Target, a DUF6591 domain-containing protein from Paratractidigestivibacter sp.: MWESDSLFKVSIESPRELTELTWPTVGPASVVPAPESTMGKTDVNTSDRYCVWIGNTPIKSYSAYVDKLMSAGFNVDYSRSEKWFKAKNAEGYDILAEYLGYDTMYIWVDVPEE

Starting nanobody (VHH): QVQLQESGGGLVQAGGSLRVSCAASGRPGIIFRMAWFRQAPGKEREFLAAMTHIRTIYYGDSVRGRFTISRDYAKNSVDLQLDGLRPEDTAVYYCAASTDLSWGVGPEDFEYWGQGTQVTVSS

Predicted complex (target, then binder):
Amino acid sequence: MWESDSLFKVSIESPRELTELTWPTVGPASVVPAPESTMGKTDVNTSDRYCVWIGNTPIKSYSAYVDKLMSAGFNVDYSRSEKWFKAKNAEGYDILAEYLGYDTMYIWVDVPEE
Amino acid sequence: QVQLQESGGGLVQAGGSLRVSCAASGRPGIIFRMAWFRQAPGKEREFLAAMTHIRTIYYGDSVRGRFTISRDYAKNSVDLQLDGLRPEDTAVYYCAASTDLSWGVGPEDFEYWGQGTQVTVSS
């Protein structure tokens, strides 16, 4: 944490009310392996971006999902820690997968620029 | 490269409200943080607020309770609602963004900056 003269932190609770979610077969999500869990809530869904919370995902399942992403080609310019993963695939799609705690991960996919 | 453009500045009377907006464009990859700073003449650039990609929010203590940050994750935009404005809030308000994971809130922790929008509060 950066030490400053004055800093007032406010966090917004990450988990949303999660329900049954069908992984999209069109748009940005279509190039990303579906997570094992079907409990989620869509945050952003446009032609250029898909962002989603996925529940029922303990840290081990999150880690296995990152392995699945890398096996599916999300291994270009990657960075990985225990709780977050960032990469591109060969076509230039950007992905972020992040474990938020409470058996919940967040997935963010951007289509390539062009 | 991320390009940031602020808007919404102007002249307002003390006690009034104003909303400044910032739109990000270009080819950045995922933006981890978007933030607002301000700089009054003869002063250092001051952190006001930031919002991360996962909705964690930080405010500078001088604006606590008066300013509210919001971020549109589809549009890559960030707004700052300025309420209870005082003449000492007169400054150029700058949008900033970072595509690297870091957790400092100094100017050196942000790679991308807008040109600024002037907010002037009259007494």

The site is mostly β-strand. On the target, Leu96, Leu100, Tyr106 and Trp108 offer nonpolar surface, with charged residues such as Asp43, Lys86 and Glu98 close by. The nanobody's CDR1 and CDR2 cover much of this, while its Ile57 and Tyr59 form backbone hydrogen bonds with target Val10 and Phe8. Numbering is sequential along each chain and follows no antibody scheme.

All structures and outcomes here are computed, and none has been measured. Each step mutates the nanobody and is compared with the parent sequence, meaning the best design up to that point.

The first step, Ile30Leu + Arg55Lys, ranks far lower. In the parent, Ile30 of CDR1 rests on target Asp94, Ile95, Leu96 and Trp108, while Arg55 of CDR2 lies against Ile12 and Trp53 and forms a salt bridge with Asp43. The variant cannot be placed reliably on the target. Both mutations preserve chemical class but alter shape, and this step cannot separate their effects.

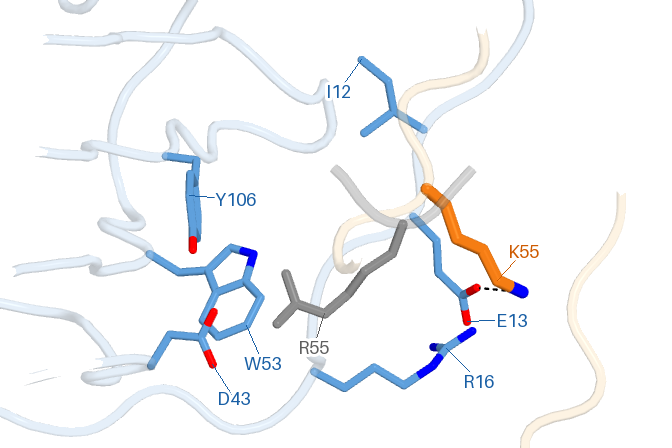
Arg55Lys near target Ile12, Asp43 and Trp53, with the old side chain in gray, the new one in orange and target residues in blue. Each close-up shows one of several predicted models, with close polar atoms joined by dashes; the text goes by what most predictions agree on, which may be fewer bonds.

With Gly104Lys, predicted binding is weaker. This CDR3 glycine has no lasting contact with the target, yet replacing it leaves the binding pose uncertain. The loop may need glycine's backbone freedom, or may lack room for a side chain.

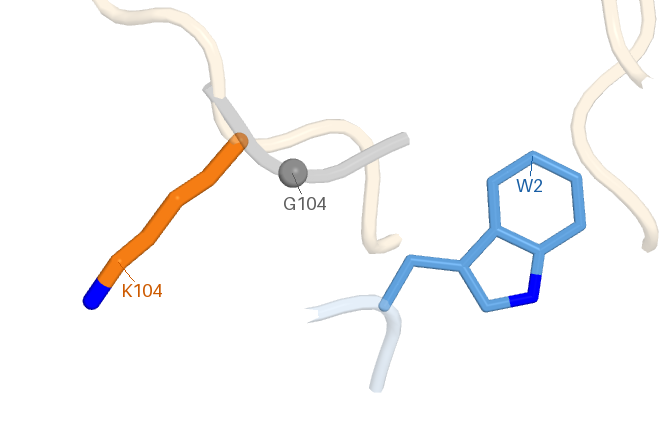
Gly104Lys near target Trp2.

Gly104Ile comes out far behind in the prediction, again without a dependable pose. Since a charged side chain and a hydrophobic one both do poorly, the likelier issue is the loss of glycine itself. The starting sequence remains the parent.

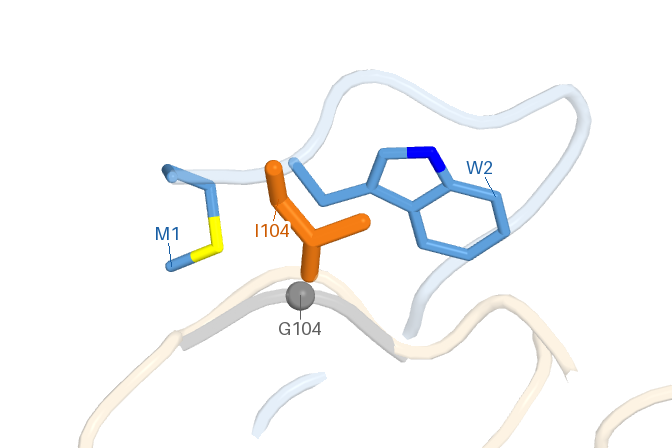
Gly104Ile laid onto the parent's pose, near target Met1 and Trp2.

Pro28Thr + Thr56Val ranks higher. Pro28 in CDR1 only grazes target Glu113, whereas Thr28 sits against it and makes a backbone hydrogen bond to it. Unlike proline, threonine has a backbone NH to donate. In CDR2, Thr56 brushes target Val10 and Ser11, while Val56 settles against Lys9, whose long hydrocarbon stem can suit a nonpolar neighbor. Either mutation could account for the gain, and both are carried forward.

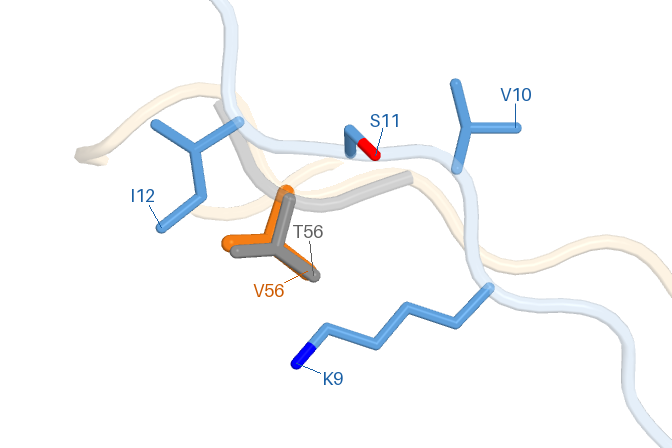
Thr56Val beside target Lys9, Val10, Ser11 and Ile12.

Trp103Asp is computed to be favorable. Neither residue at this CDR3 position holds a contact with the target, so the interface offers no direct explanation. One possibility is that a small, charged side chain suits a solvent-facing loop better than a large aromatic one. Asp103 joins Thr28 and Val56 in the parent sequence.

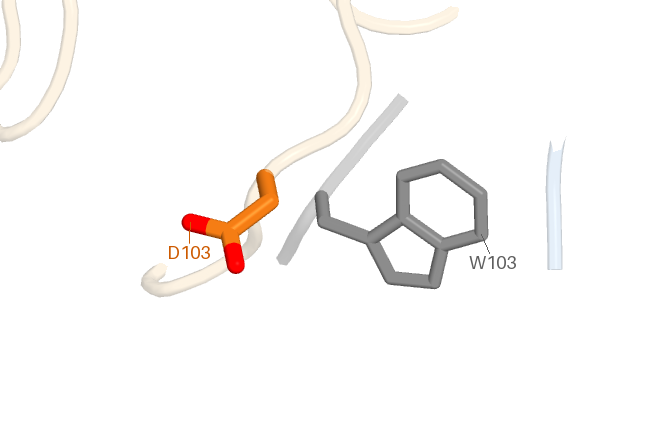
Trp103Asp, with no target residue close enough to draw.

Gly26Met leaves the ranking essentially unchanged. Gly26 in CDR1 skims target Glu113, and methionine instead makes glancing contact with Arg49 and Asp110. Meanwhile, the nanobody's Arg27 loses its packing against Glu113. The larger side chain seems to rearrange this edge of the interface for no net benefit, so Gly26 stays.

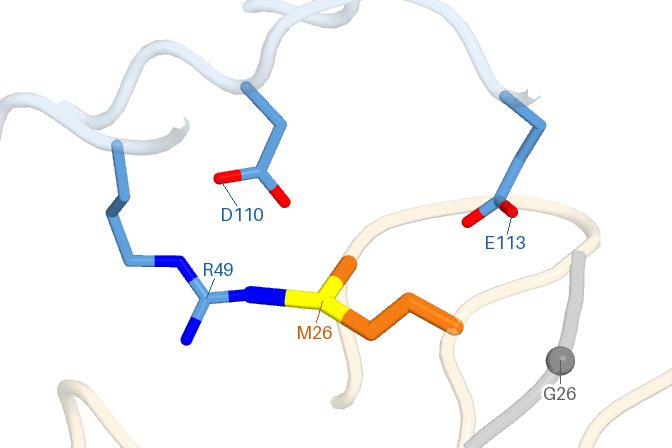
Gly26Met near target Arg49, Asp110 and Glu113.

Arg55Lys, now on its own, ranks worse. Lysine keeps the salt bridge to target Asp43 and the contact with Trp53, and it also reaches Ile12, while the nanobody's Tyr58 picks up target Leu7. Nothing in those contacts accounts for the drop. Arginine's flat guanidinium group may simply fit better between a carboxylate and an aromatic ring than lysine's amine does. The penalty is smaller than in the first step, which suggests that Ile30Leu contributed there, although the parents differ.

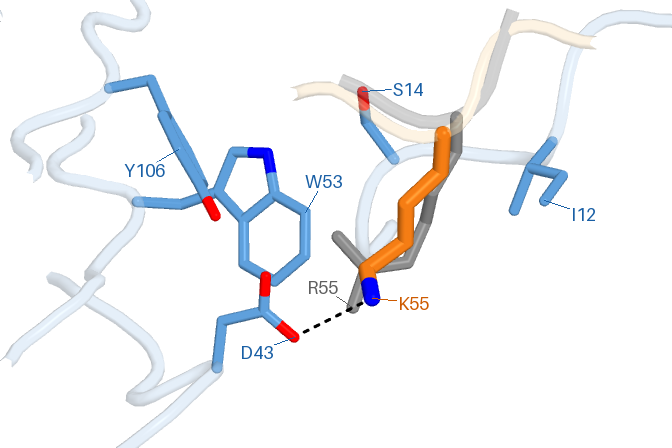
Arg55Lys among target Ile12, Asp43 and Trp53.

Tyr58Phe + Tyr59Lys comes out behind in the prediction. Tyr58 in CDR2 lies against target Trp2 and Lys9, and phenylalanine retains only Trp2. Tyr59 loses both its packing on Val10 and its backbone hydrogen bond with Phe8, with lysine just brushing Ser6 and Leu7. Lysine could make the same backbone bond in principle, so the aromatic ring may help hold the chains in register. The cost cannot be assigned to either mutation alone.

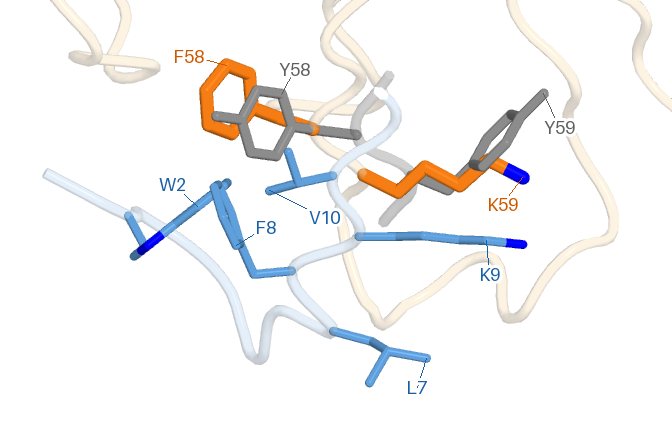
Tyr58Phe + Tyr59Lys along target Trp2, Leu7, Phe8, Lys9 and Val10.

Predicted binding is much weaker with Gly26Leu + Asp103Ile. Leu26 gives up glycine's faint contact with target Glu113, and position 103 still has no steady partner. The nanobody's Arg27 gains packing and a salt bridge with target Asp110, but also comes close to the like-charged Arg49. That repulsion could contribute, as could putting a hydrophobic residue back at 103, which would fit the Trp103Asp result.

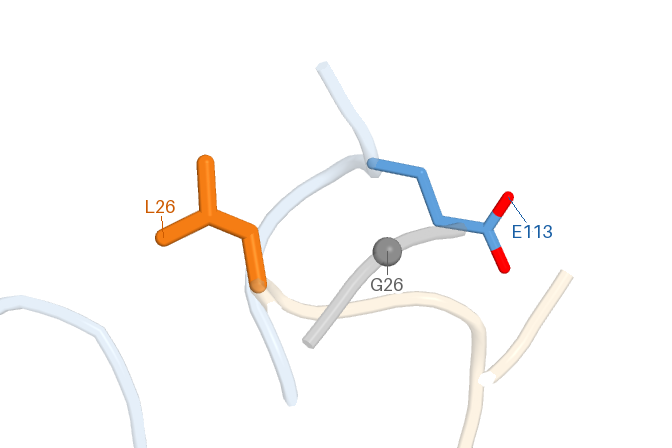
Gly26Leu near target Glu113.

Arg55Glu ranks far lower. Arginine pairs with target Asp43 and leans on Trp53, whereas the glutamate variant has no trustworthy pose. Reversing the charge would put one carboxylate next to another. The order of arginine, then lysine, then glutamate suggests that positive charge matters most here, with side-chain shape adding to it.

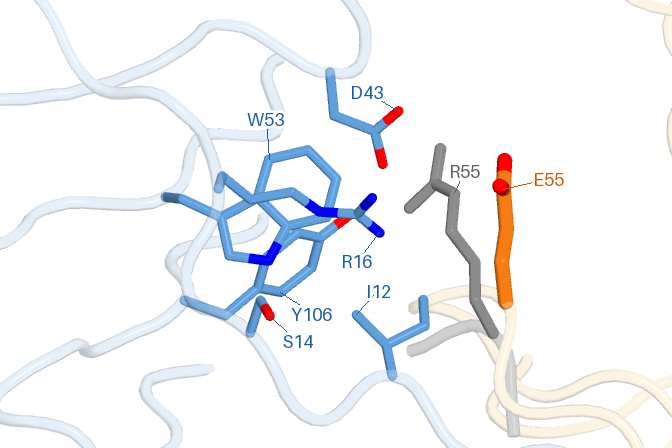
Arg55Glu near target Ile12, Asp43 and Trp53.

Ile30Leu + Ile54Glu is computed to be strongly unfavorable. In the parent, Ile30 covers target Asp94, Leu96 and Trp108, and Ile54 in CDR2 covers Leu100 and Tyr106. The variant's placement is too uncertain to show what replaces those contacts. Burying a glutamate against nonpolar surface is usually costly, but Leu30 also appeared in an earlier large drop, so either could be responsible.

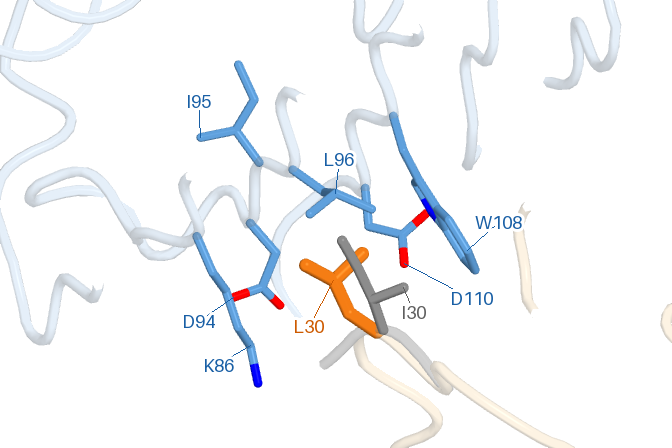
Ile30Leu near target Asp94, Ile95, Leu96 and Trp108.

Ile30Val by itself ranks much worse. Valine still meets target Leu96 and Trp108, but no longer reaches Asp94. It keeps isoleucine's β-branch and is just one carbon smaller, so a loss this large suggests that the position needs a closely fitted side chain.

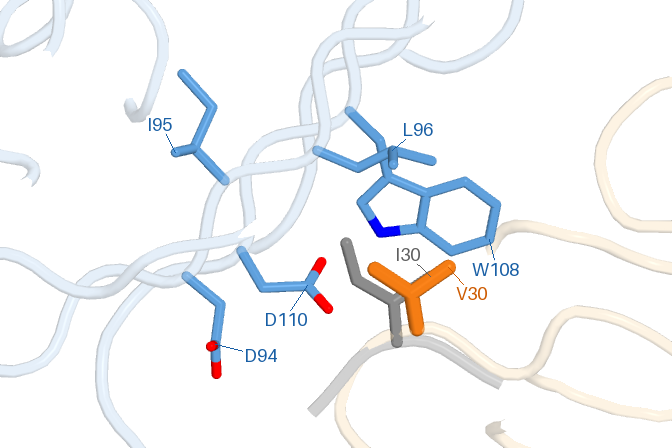
Ile30Val beside target Asp94, Leu96 and Trp108.

His53Leu + Tyr58Asp comes out far behind in the prediction. His53 in CDR2 hydrogen-bonds to target Glu98 while resting on Trp108, and Tyr58 lies against Trp2 and Lys9. No convincing pose emerges for the variant. Leucine's side chain cannot make that hydrogen bond, and aspartate lacks tyrosine's broad packing surface, so both are plausible causes.

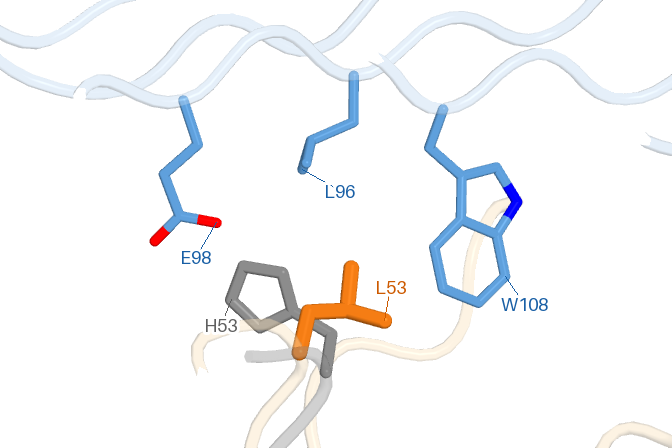
His53Leu near target Leu96, Glu98 and Trp108.

For Phe32Tyr + Leu101Asp, predicted binding is far weaker. Phe32 in CDR1 contacts target Lys86 and Leu96, and tyrosine keeps Leu96 but trades Lys86 for Trp84. In CDR3, Asp101 still touches target Trp84 as leucine did, but brings a negative charge close to Glu98. Elsewhere, the nanobody's His53 gains target Tyr106 and its Ile54 loses Leu100. Charge repulsion is a reasonable suspect, though the added hydroxyl at 32 may also disturb the fit.

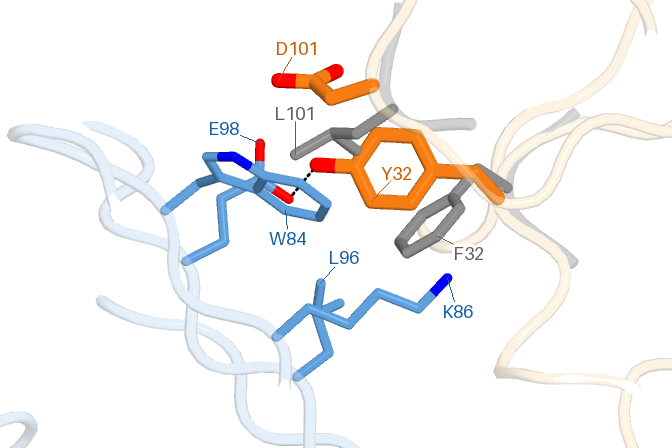
Phe32Tyr + Leu101Asp near target Trp84, Lys86, Leu96 and Glu98.

Ile30Pro + Asp100Glu ranks far worse. Proline touches the same target residues as isoleucine (Asp94, Leu96 and Trp108), neither acid at CDR3 position 100 has a steady contact, and the nanobody's His53 gains target Tyr106. These contacts do not explain the loss. Proline may fill the space less well or distort CDR1, and an effect of Glu100 cannot be excluded.

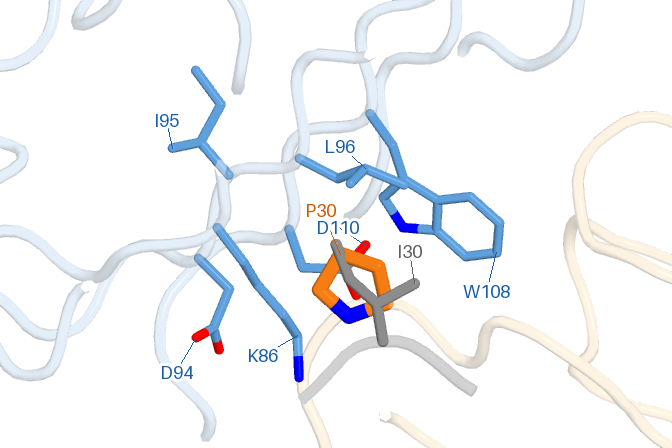
Ile30Pro beside target Asp94, Leu96 and Trp108.

Val56Ala ranks lower. In this comparison valine lies only lightly against target Lys9, Val10 and Ser11, and alanine is similarly loose against Lys9, Val10 and Ile12. With so little difference in contact, the explanation may lie in the backbone: valine favors an extended conformation, which could support the neighboring Ile57 as it pairs with the target strand.

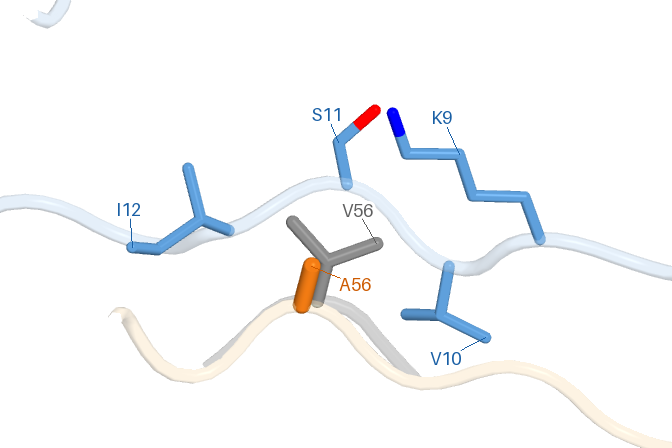
Val56Ala beside target Lys9, Val10, Ser11 and Ile12.

Thr52Asn ranks about level with the parent. Neither side chain at this CDR2 position engages the target consistently, which fits a neutral exchange of small polar residues. Thr52 is retained.

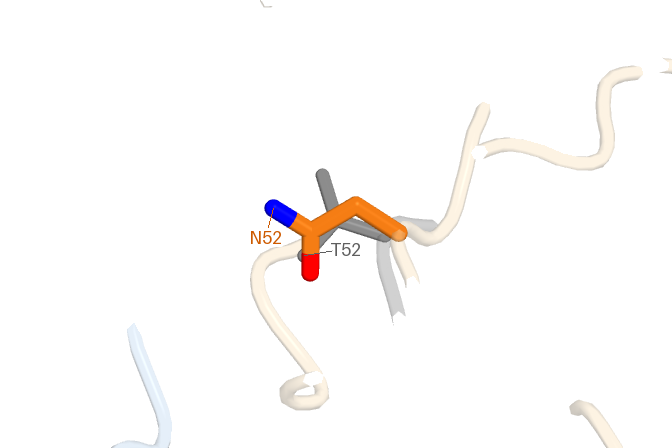
Thr52Asn, with no target residue close enough to draw.

Leu101Ile comes out ahead in the prediction. Both isomers pack against target Trp84, so no new partner explains the gain. Moving the branch closer to the backbone may improve the fit against the indole ring or steady CDR3, while keeping the side chain nonpolar. Ile101 is carried forward.

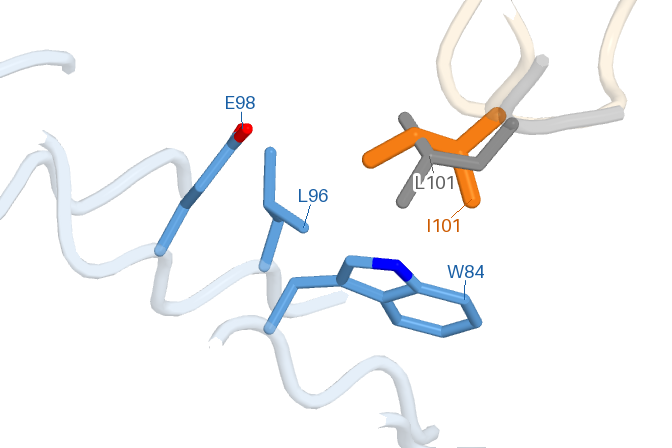
Leu101Ile near target Trp84, Leu96 and Glu98.

The best design overall is therefore Pro28Thr + Thr56Val + Leu101Ile + Trp103Asp. It ranks far higher than the starting nanobody, and its interface is predicted with confidence.

Final sequence: QVQLQESGGGLVQAGGSLRVSCAASGRTGIIFRMAWFRQAPGKEREFLAAMTHIRVIYYGDSVRGRFTISRDYAKNSVDLQLDGLRPEDTAVYYCAASTDISDGVGPEDFEYWGQGTQVTVSS

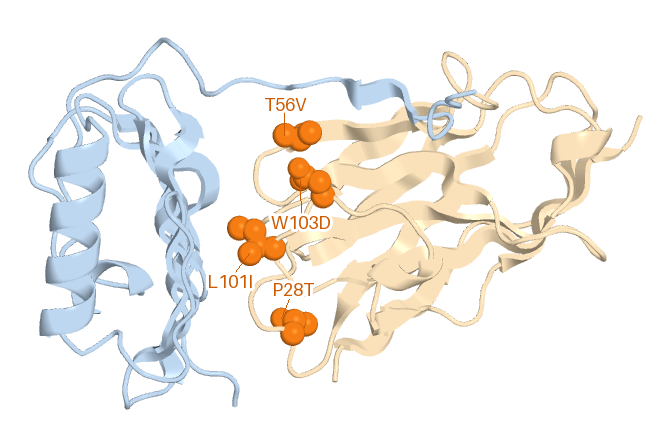
The final complex, with the target in pale blue, the nanobody in pale orange and the side chains that differ from the start as orange spheres.

Against this target, the predictions favor closely fitted nonpolar side chains on the sheet. The clearest case is the nanobody's Ile30 over target Leu96 and Trp108, where even valine is costly. At 101, isoleucine is preferred to leucine against target Trp84. The nanobody's Phe32 on target Lys86 and Leu96, and its Ile54 on Leu100 and Tyr106, also look worth keeping, although they were changed only in pairs.

For the polar contacts, the predictions favor Arg55 opposite target Asp43 and Trp53. With less direct evidence, they support His53 as a hydrogen-bond partner for target Glu98 and Thr28 beside target Glu113. Along the target strand containing Phe8, Lys9 and Val10, the preferred arrangement is the nanobody's Val56, Ile57, Tyr58 and Tyr59, with its backbone pairing intact. The framework adds contacts that no step tested, including Phe47 on target Leu7 and Tyr73 and Asn76 with target Arg49.

Away from direct contact, CDR3 is predicted to do best with aspartate at 103 and glycine at 104. The things to avoid are reshaping Ile30, replacing Gly104, shrinking Val56 and reversing the charge at 55. Acidic residues at nanobody positions 54, 58 and 101, and a hydrophobic one at 103, are also suspect.